Q: What surface does the binder cover? The target is a HEPN domain-containing protein from Pseudonocardiaceae, and the design is a 65-residue minibinder.

Target: MPSPATAESFAEAARRHFHDAQVLRDRDRLANADHLAGFAAEGGLKAILENYLGVRIEGSSFRKHLPRRWEEMAMAPVFRSLTGSTFHHFLTGTNPFQRWEVGERYSDGCHIDAERTDAHLAAAQRILSLHEDAQITGALP

Starting binder: SERERRAAIRKAVNASLRVVRQQIRAVKANGDLSKEEAAAQIAELVSELVGLHGLYDASRPDENQ

In silico complex, binder last:
């Protein structure tokens, strides 16, 4: 039987999506860079939930596309113990992916500009950075 | 411009975060430290991470345009 590495790895998928988003951004491929930034953010949030908050993503409401449901996610009881933390302040602020939707993968991408793409990349990078800090310290900052 | 200034800040913060993370790894790898000494040093470095994240968040582009 294959090892657990053949199962979902939200952290590895998030890092791959973010890396590729940055490669595309550097080449001004804005629509796909923007879209991959949202998937990187989603994967990073799921990794945080699974690895540091004890959430089993399969079978939970968090299985959904989290950037679209940001405000609902931010109010979930699992985050109450993190009140005051750096992560919680980020989570309860303005939704940085308010205009991002998974269905845009079928759009022509003409509405996606550099300002939007860079904002989504910066937010995705923040999520991955917080996850990396948790990997190193054992706790979300 | 303000956008260029904010992007430069984010770049510098990311570089500083990498340095602090390496310092944490070095503390964990230092066999000469007691558990108490290591925990105290890591707590100080975690405080630096928190401050750097605050600077990053203040420098993110405004999505509201």
């Amino acid at each position: 039987m294959p090892s657990p590495a053949t199962a979902e790895s939200f952290a590895e998928a998030a890092r791959r999506h973010f890396h590729d988003a940055q490669v595309l951004r550097d080449r001004d491929r804005l629509a796909n860079a923007d879209h991959l930034a949202g998937f990187a953010a989603e994967g990073g949030l799921k990794a945080i939930l699974e690895n540091y908050l004890g959430v089993r993503i399969e079978g939970s409401s968090f299985r959904k596309h989290l950037p679209r449901r940001w405000e609902e996610m931010a109010m979930a009881p699992v985050f109450r113990s993190l009140t005051g933390s750096t992560f919680h302040h980020f989570l309860t602020g303005t939704n940085p992916f308010q205009r991002w939707e998974v269905g845009e993968r079928y759009s022509d991408g003409c509405h996606i500009d550099a300002e939007r793409t860079d904002a989504h990349l910066a937010a995705a990078q923040r999520i991955l950075s917080l996850h990396e800090d948790a990997q190193i310290t054992g706790a979300l900052p | 411009s303000e956008r260029e200034r904010r992007a430069a800040i984010r770049k510098a913060v990311n570089a500083s975060l990498r340095v602090v993370r390496q310092q944490i790894r070095a503390v964990k790898a230092n066999g000469d430290l007691s558990k108490e000494e290591a925990a105290a040093q890591i707590a100080e470095l975690v405080s630096e991470l928190v401050g750097l994240h605050g600077l990053y968040d203040a420098s993110r582009p405004d999505e509201n345009q």

A: It covers a mostly helical face, running from target D118 to I136 and taking in T86 and F90. The binder meets it with two helices and a trailing loop. All structures and binding outcomes here are computational estimates, and none has been measured.

Q: The starting binder is the baseline until something beats it. Does its R21K substitution weaken binding?

A: Yes, it is predicted to. In the first helix, R21 forms salt bridges with target E132 and D133, hydrogen-bonds to the S129 backbone and rests against I136. The lysine variant cannot be placed reliably. Lysine keeps the charge, so arginine's reach and branched hydrogen-bonding group probably matter.

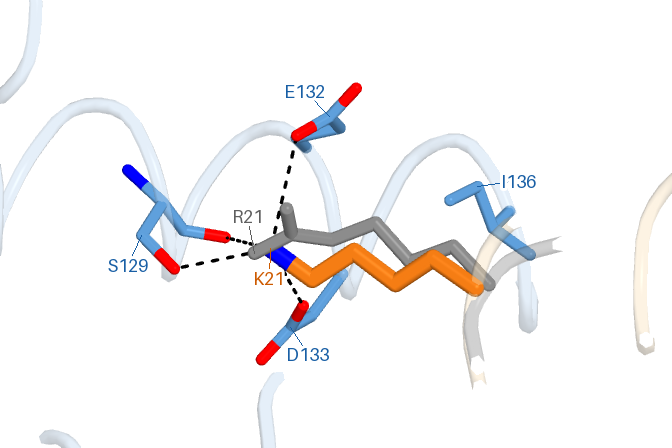
R21K is shown with the old side chain gray, the new one orange, and target S129, E132, D133 and I136 blue. Only one of the repeated predictions is pictured each time, with dashes for its possible hydrogen bonds; the text goes by what most predictions agree on, which may be fewer bonds.

Q: Does Y56E compromise recognition of the target?

A: No, predicted recognition is about the same, and the baseline stays. Y56, in the second helix, lies against target A122 and R126 and hydrogen-bonds to Q125 and the A122 backbone. Glutamate only grazes R126, and neighboring binder residues lose some packing. The contacts don't explain why this is tolerated.

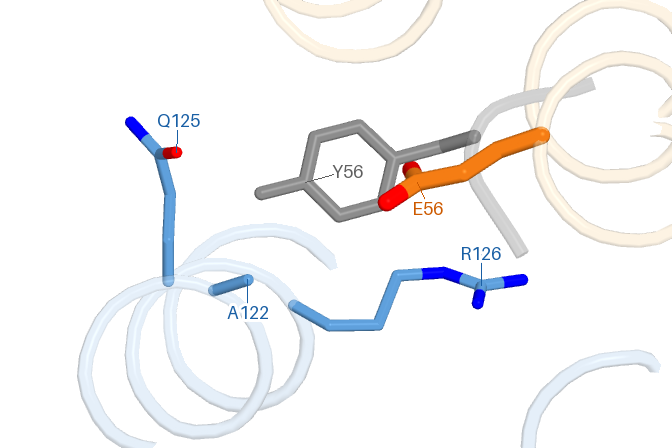
Y56E is shown with target A122, Q125 and R126.

Q: Is L17R harmful or helpful?

A: Harmful, the prediction suggests. L17, in the first helix, just brushes target S129 and D133. Arginine settles against S129 but gains no salt bridge, so it may bring a charge into the interface without a partner.

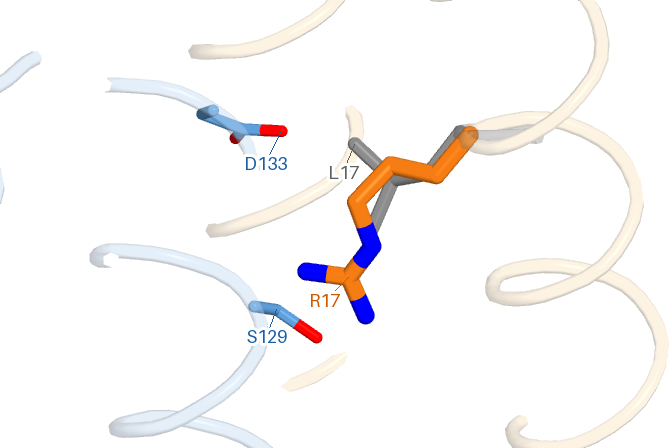
L17R is shown with target S129 and D133.

Q: Tell me whether A29K with H53E binds better or worse than the baseline.

A: Far worse, as modelled, with no dependable placement. Binder A29 has no lasting target contact, while H53, in the second helix, nestles against target T86, S129 and L130 and hydrogen-bonds to R126 and D133. This trial cannot separate the two substitutions.

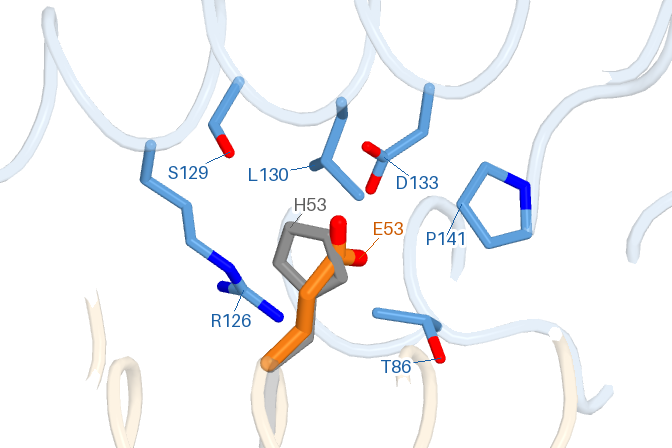
H53E is shown with target T86, R126, S129, L130 and D133.

Q: Does the variant with K28T and H53V lose affinity?

A: Yes, much predicted affinity is lost, and its position is uncertain. Binder K28, in the first helix, hydrogen-bonds to the backbone of target I136. Threonine may be too short for that, and valine cannot make histidine's side-chain hydrogen bonds. Either could be responsible.

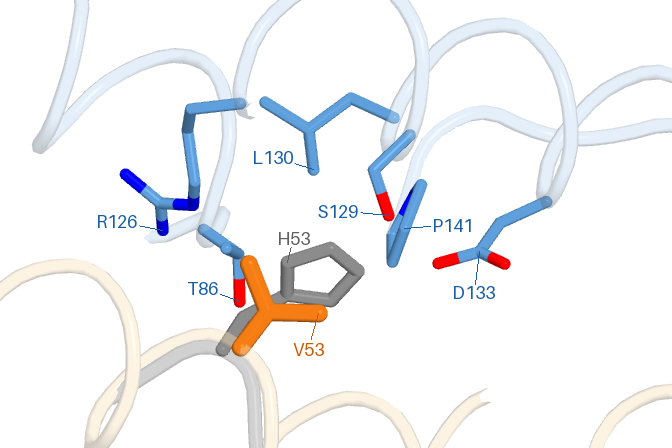
H53V is shown with target T86, R126, S129, L130 and D133.

Q: Do L49H and D62Y together weaken binding?

A: Yes, predicted binding is far weaker, and no convincing complex emerges. L49, in the second helix, leans on target D133, while the binder's loop residue D62 skims target E115. Either new ring might fit poorly, but neither is tested alone.

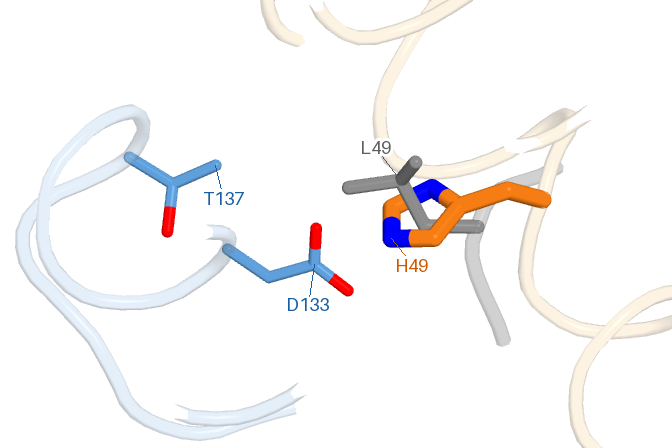
L49H is shown with target D133 and T137.

Q: Do N14T, I24T and K28S compromise recognition?

A: Yes, computed recognition is badly compromised. Along the first helix, N14 hydrogen-bonds to target Q125, while binder I24 and K28 hold target I136 through packing and a backbone hydrogen bond. Small polar replacements may loosen both spots, though the variant has no trustworthy placement to confirm this.

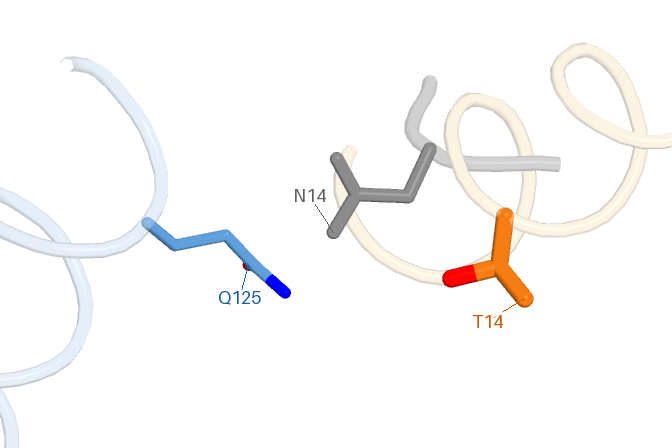
N14T is shown with target Q125.

Q: Is combining Q23E, R60L and E63Y harmful or helpful?

A: Helpful, according to the prediction, and all three enter the baseline. Binder position 23 makes no stable contact either way. In the loop, R60 touches target F90 and A122 but sits near the positive R126; leucine keeps the A122 contact without that charge. Binder E63 hardly engages, whereas tyrosine lies against target T94, P96 and A119 and hydrogen-bonds to the A119 backbone. Less repulsion and more packing may both contribute.

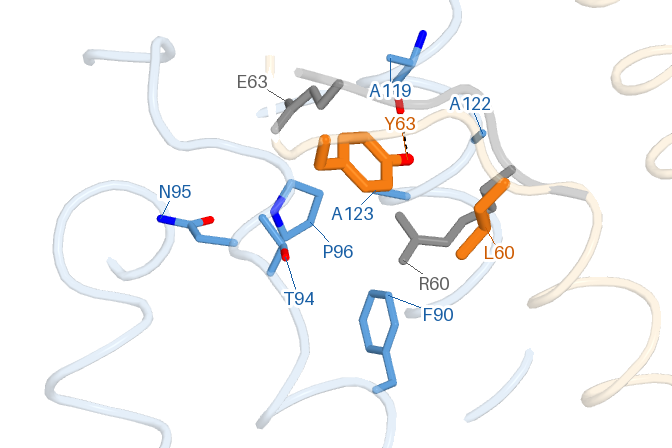
E63Y and R60L are shown with target F90, T94, P96, A119 and A122.

Q: Tell me whether R10M with N64M binds better or worse than this baseline.

A: Far worse, by prediction. R10, in the first helix, rests on target A122, which methionine scarcely reaches. In the loop, N64M trades a hydrogen bond to target T94 for packing against P96, A119 and A123. Meanwhile, binder L60 loses target A122, and binder Y63 loses target T94 and P96. The loop methionine may be displacing its neighbors.

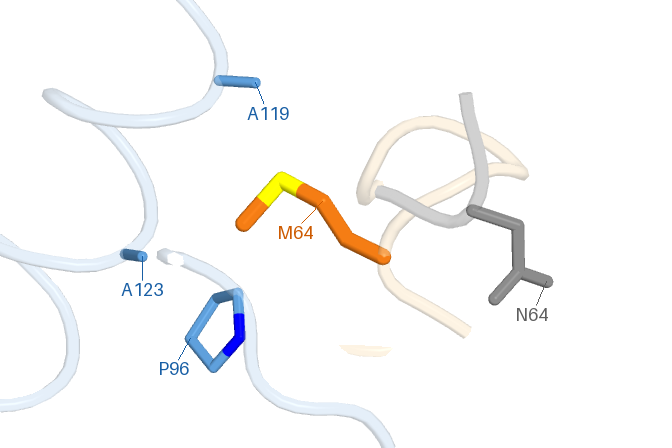
N64M is shown with target P96, A119 and A123.

Q: Does the variant with H53E alone lose affinity?

A: No, it gains predicted affinity and becomes the baseline. Histidine hydrogen-bonds to target R126 and D133. Glutamate forms a salt bridge with R126, hydrogen-bonds to it through the binder backbone, and also hydrogen-bonds to target S129 while still touching L130. These gains seem to outweigh the nearby negative D133. The earlier loss with H53E may therefore reflect A29K or the different baseline.

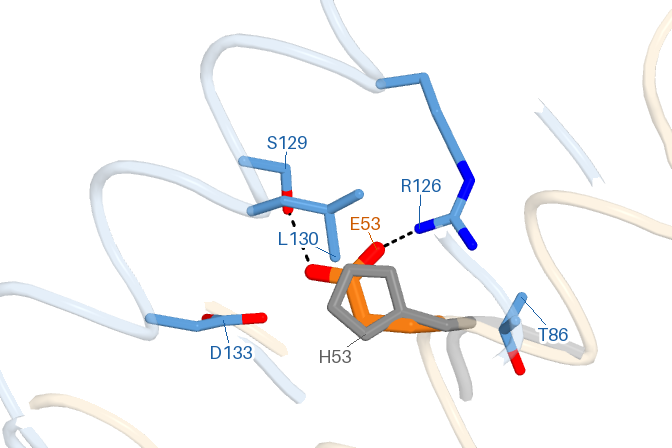
H53E is shown with target T86, R126, S129, L130 and D133.

Q: Do V13I, A29K and A58K weaken binding?

A: Yes, greatly in the prediction, which finds no reliable arrangement. None of these helical positions steadily touches the target in the baseline, so contacts offer no explanation. A29K now features in two large losses, but never by itself.

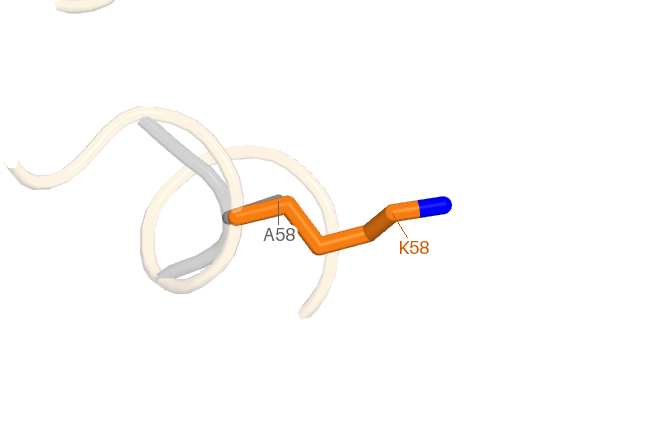
A58K is shown with no target residue near enough to draw.

Q: Does Y63E compromise recognition?

A: Yes, modelled recognition suffers severely. Glutamate finds a salt bridge with target R99 but gives up tyrosine's hold on T94, P96 and A119. Binder N64 also loses its hydrogen bond to target T94. This single reversal suggests that the tyrosine anchors the loop.

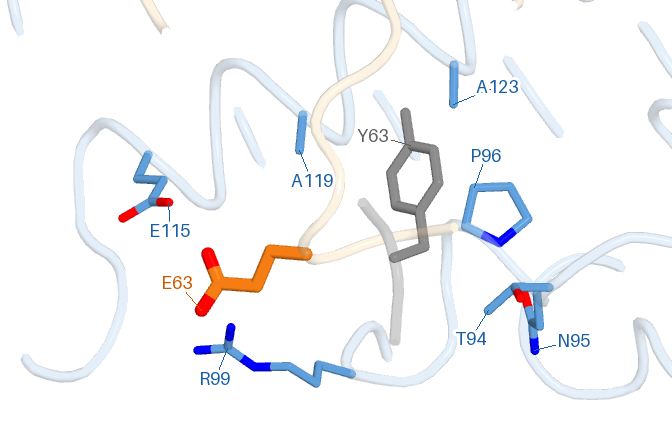
Y63E is shown with target T94, P96, R99 and A119.

Q: Is Y63D harmful or helpful?

A: Very harmful, as computed. Aspartate only brushes target T94, and binder N64 again loses its hydrogen bond. Neither acidic side chain seems able to replace a broad ring against the target's proline and alanine.

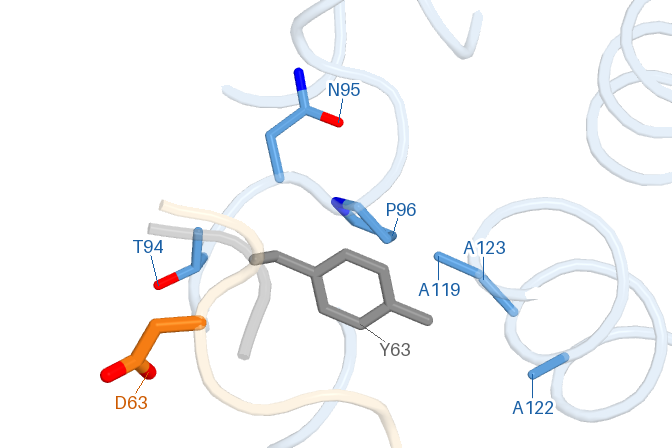
Y63D is shown with target T94, P96 and A119.

Q: Tell me whether L17F, R21H and E53L leave binding better or worse.

A: Far worse is the expectation, and the binding geometry is unresolved. Binder L17 has only a glancing contact with target S129, but the other substitutions remove the charges that pair with target E132, D133 and R126. Losing those salt bridges is a plausible cause, though the effects aren't separated.

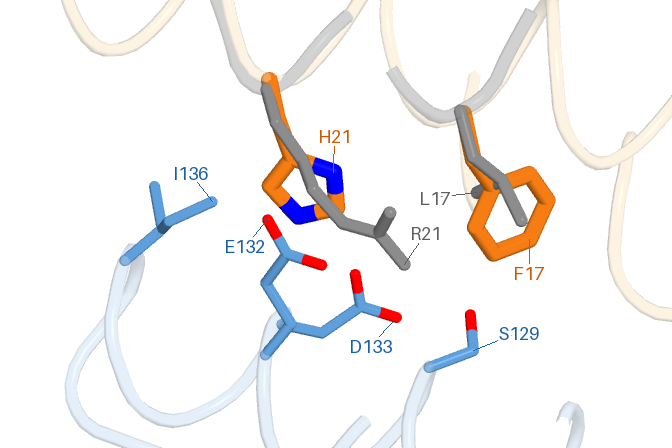
R21H and L17F are shown with target S129, E132, D133 and I136.

Q: Does the variant with I42V and E53H lose affinity?

A: Yes, predicted affinity drops. Position 42, in the second helix, has no regular target contact with either side chain. Histidine hydrogen-bonds to target R126 and D133 and touches T86 and L130, but the R126 salt bridge disappears. That agrees with the gain from H53E alone.

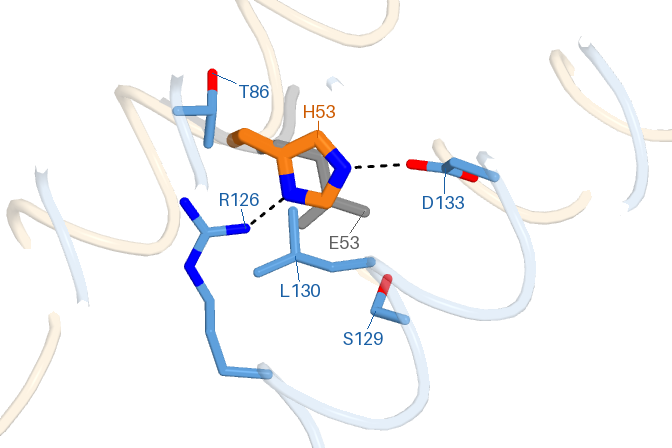
E53H is shown with target T86, R126, S129, L130 and D133.

Q: Does Y56N weaken binding?

A: Yes, predicted binding falls sharply, leaving no credible placement. The tyrosine spans target A122, Q125 and R126 and hydrogen-bonds to the A122 backbone. Losing the ring may not be the whole reason, since Y56E is tolerated in the starting binder. Glutamate's charge might compensate near target R126, or the changed baseline might matter.

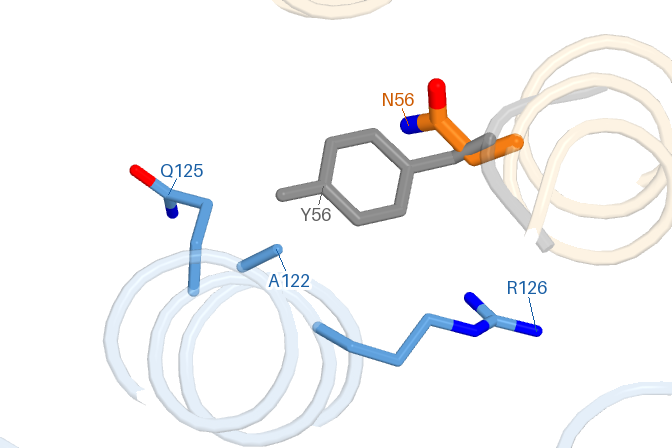
Y56N is shown with target A122, Q125 and R126.

Q: Do L55E and S59A compromise recognition?

A: No, predicted recognition improves, and both join the baseline. Neither second-helix position steadily contacts the target before or after. Binder E53 gains packing against target R126, while losing its backbone hydrogen bond there and its contact with target L130. These shifts don't clearly explain the gain. An exposed glutamate and a helix-favoring alanine might stabilize the binder itself.

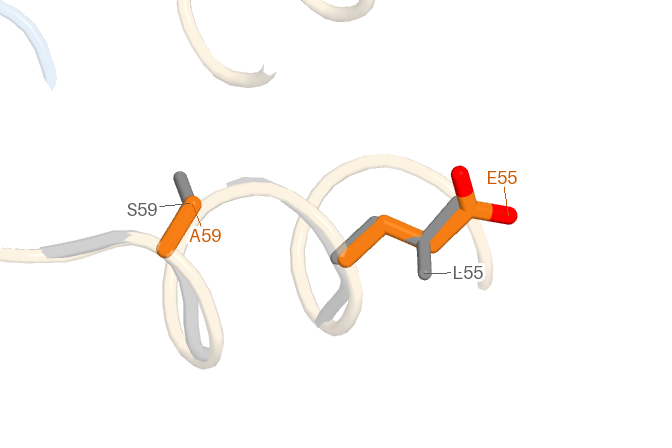
L55E and S59A are shown with no target residue near enough to draw.

Q: Which design comes out best overall?

A: The one carrying Q23E, H53E, L55E, S59A, R60L and E63Y. It is predicted to bind far better than the start, with a confidently modelled interface.

Final binder: SERERRAAIRKAVNASLRVVRQEIRAVKANGDLSKEEAAAQIAELVSELVGLEGEYDAALPDYNQ

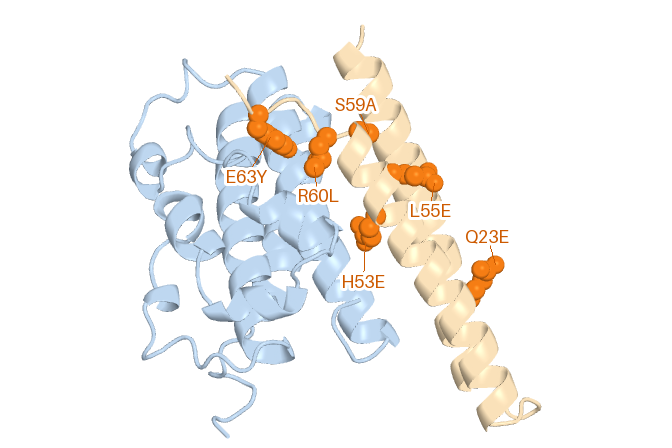
The final complex shows the target pale blue, the binder pale orange, and side chains that differ from the start as orange spheres.

Q: What does this target want from a binder?

A: The predictions favor matched charges bordered by close packing. In the first helix, they favor arginine at 21 facing target E132 and D133. Binder I24, R25 and K28 gather around target I136, while binder R3, R10 and N14 meet target E115, A122 and Q125.

In the second helix, they favor acidic E53 and D57 around target R126, with binder Y56 alongside and L49 retained. In the loop, they favor uncharged L60 against target F90 and A122, tyrosine at 63 against target T94, P96 and A119, and binder N64 hydrogen-bonding to target T94.

They disfavor lysine at binder position 21, arginine at 17, asparagine at 56 and acidic residues at 63. Added lysines at 29 and 58 are only suspects, since they never appear without other substitutions.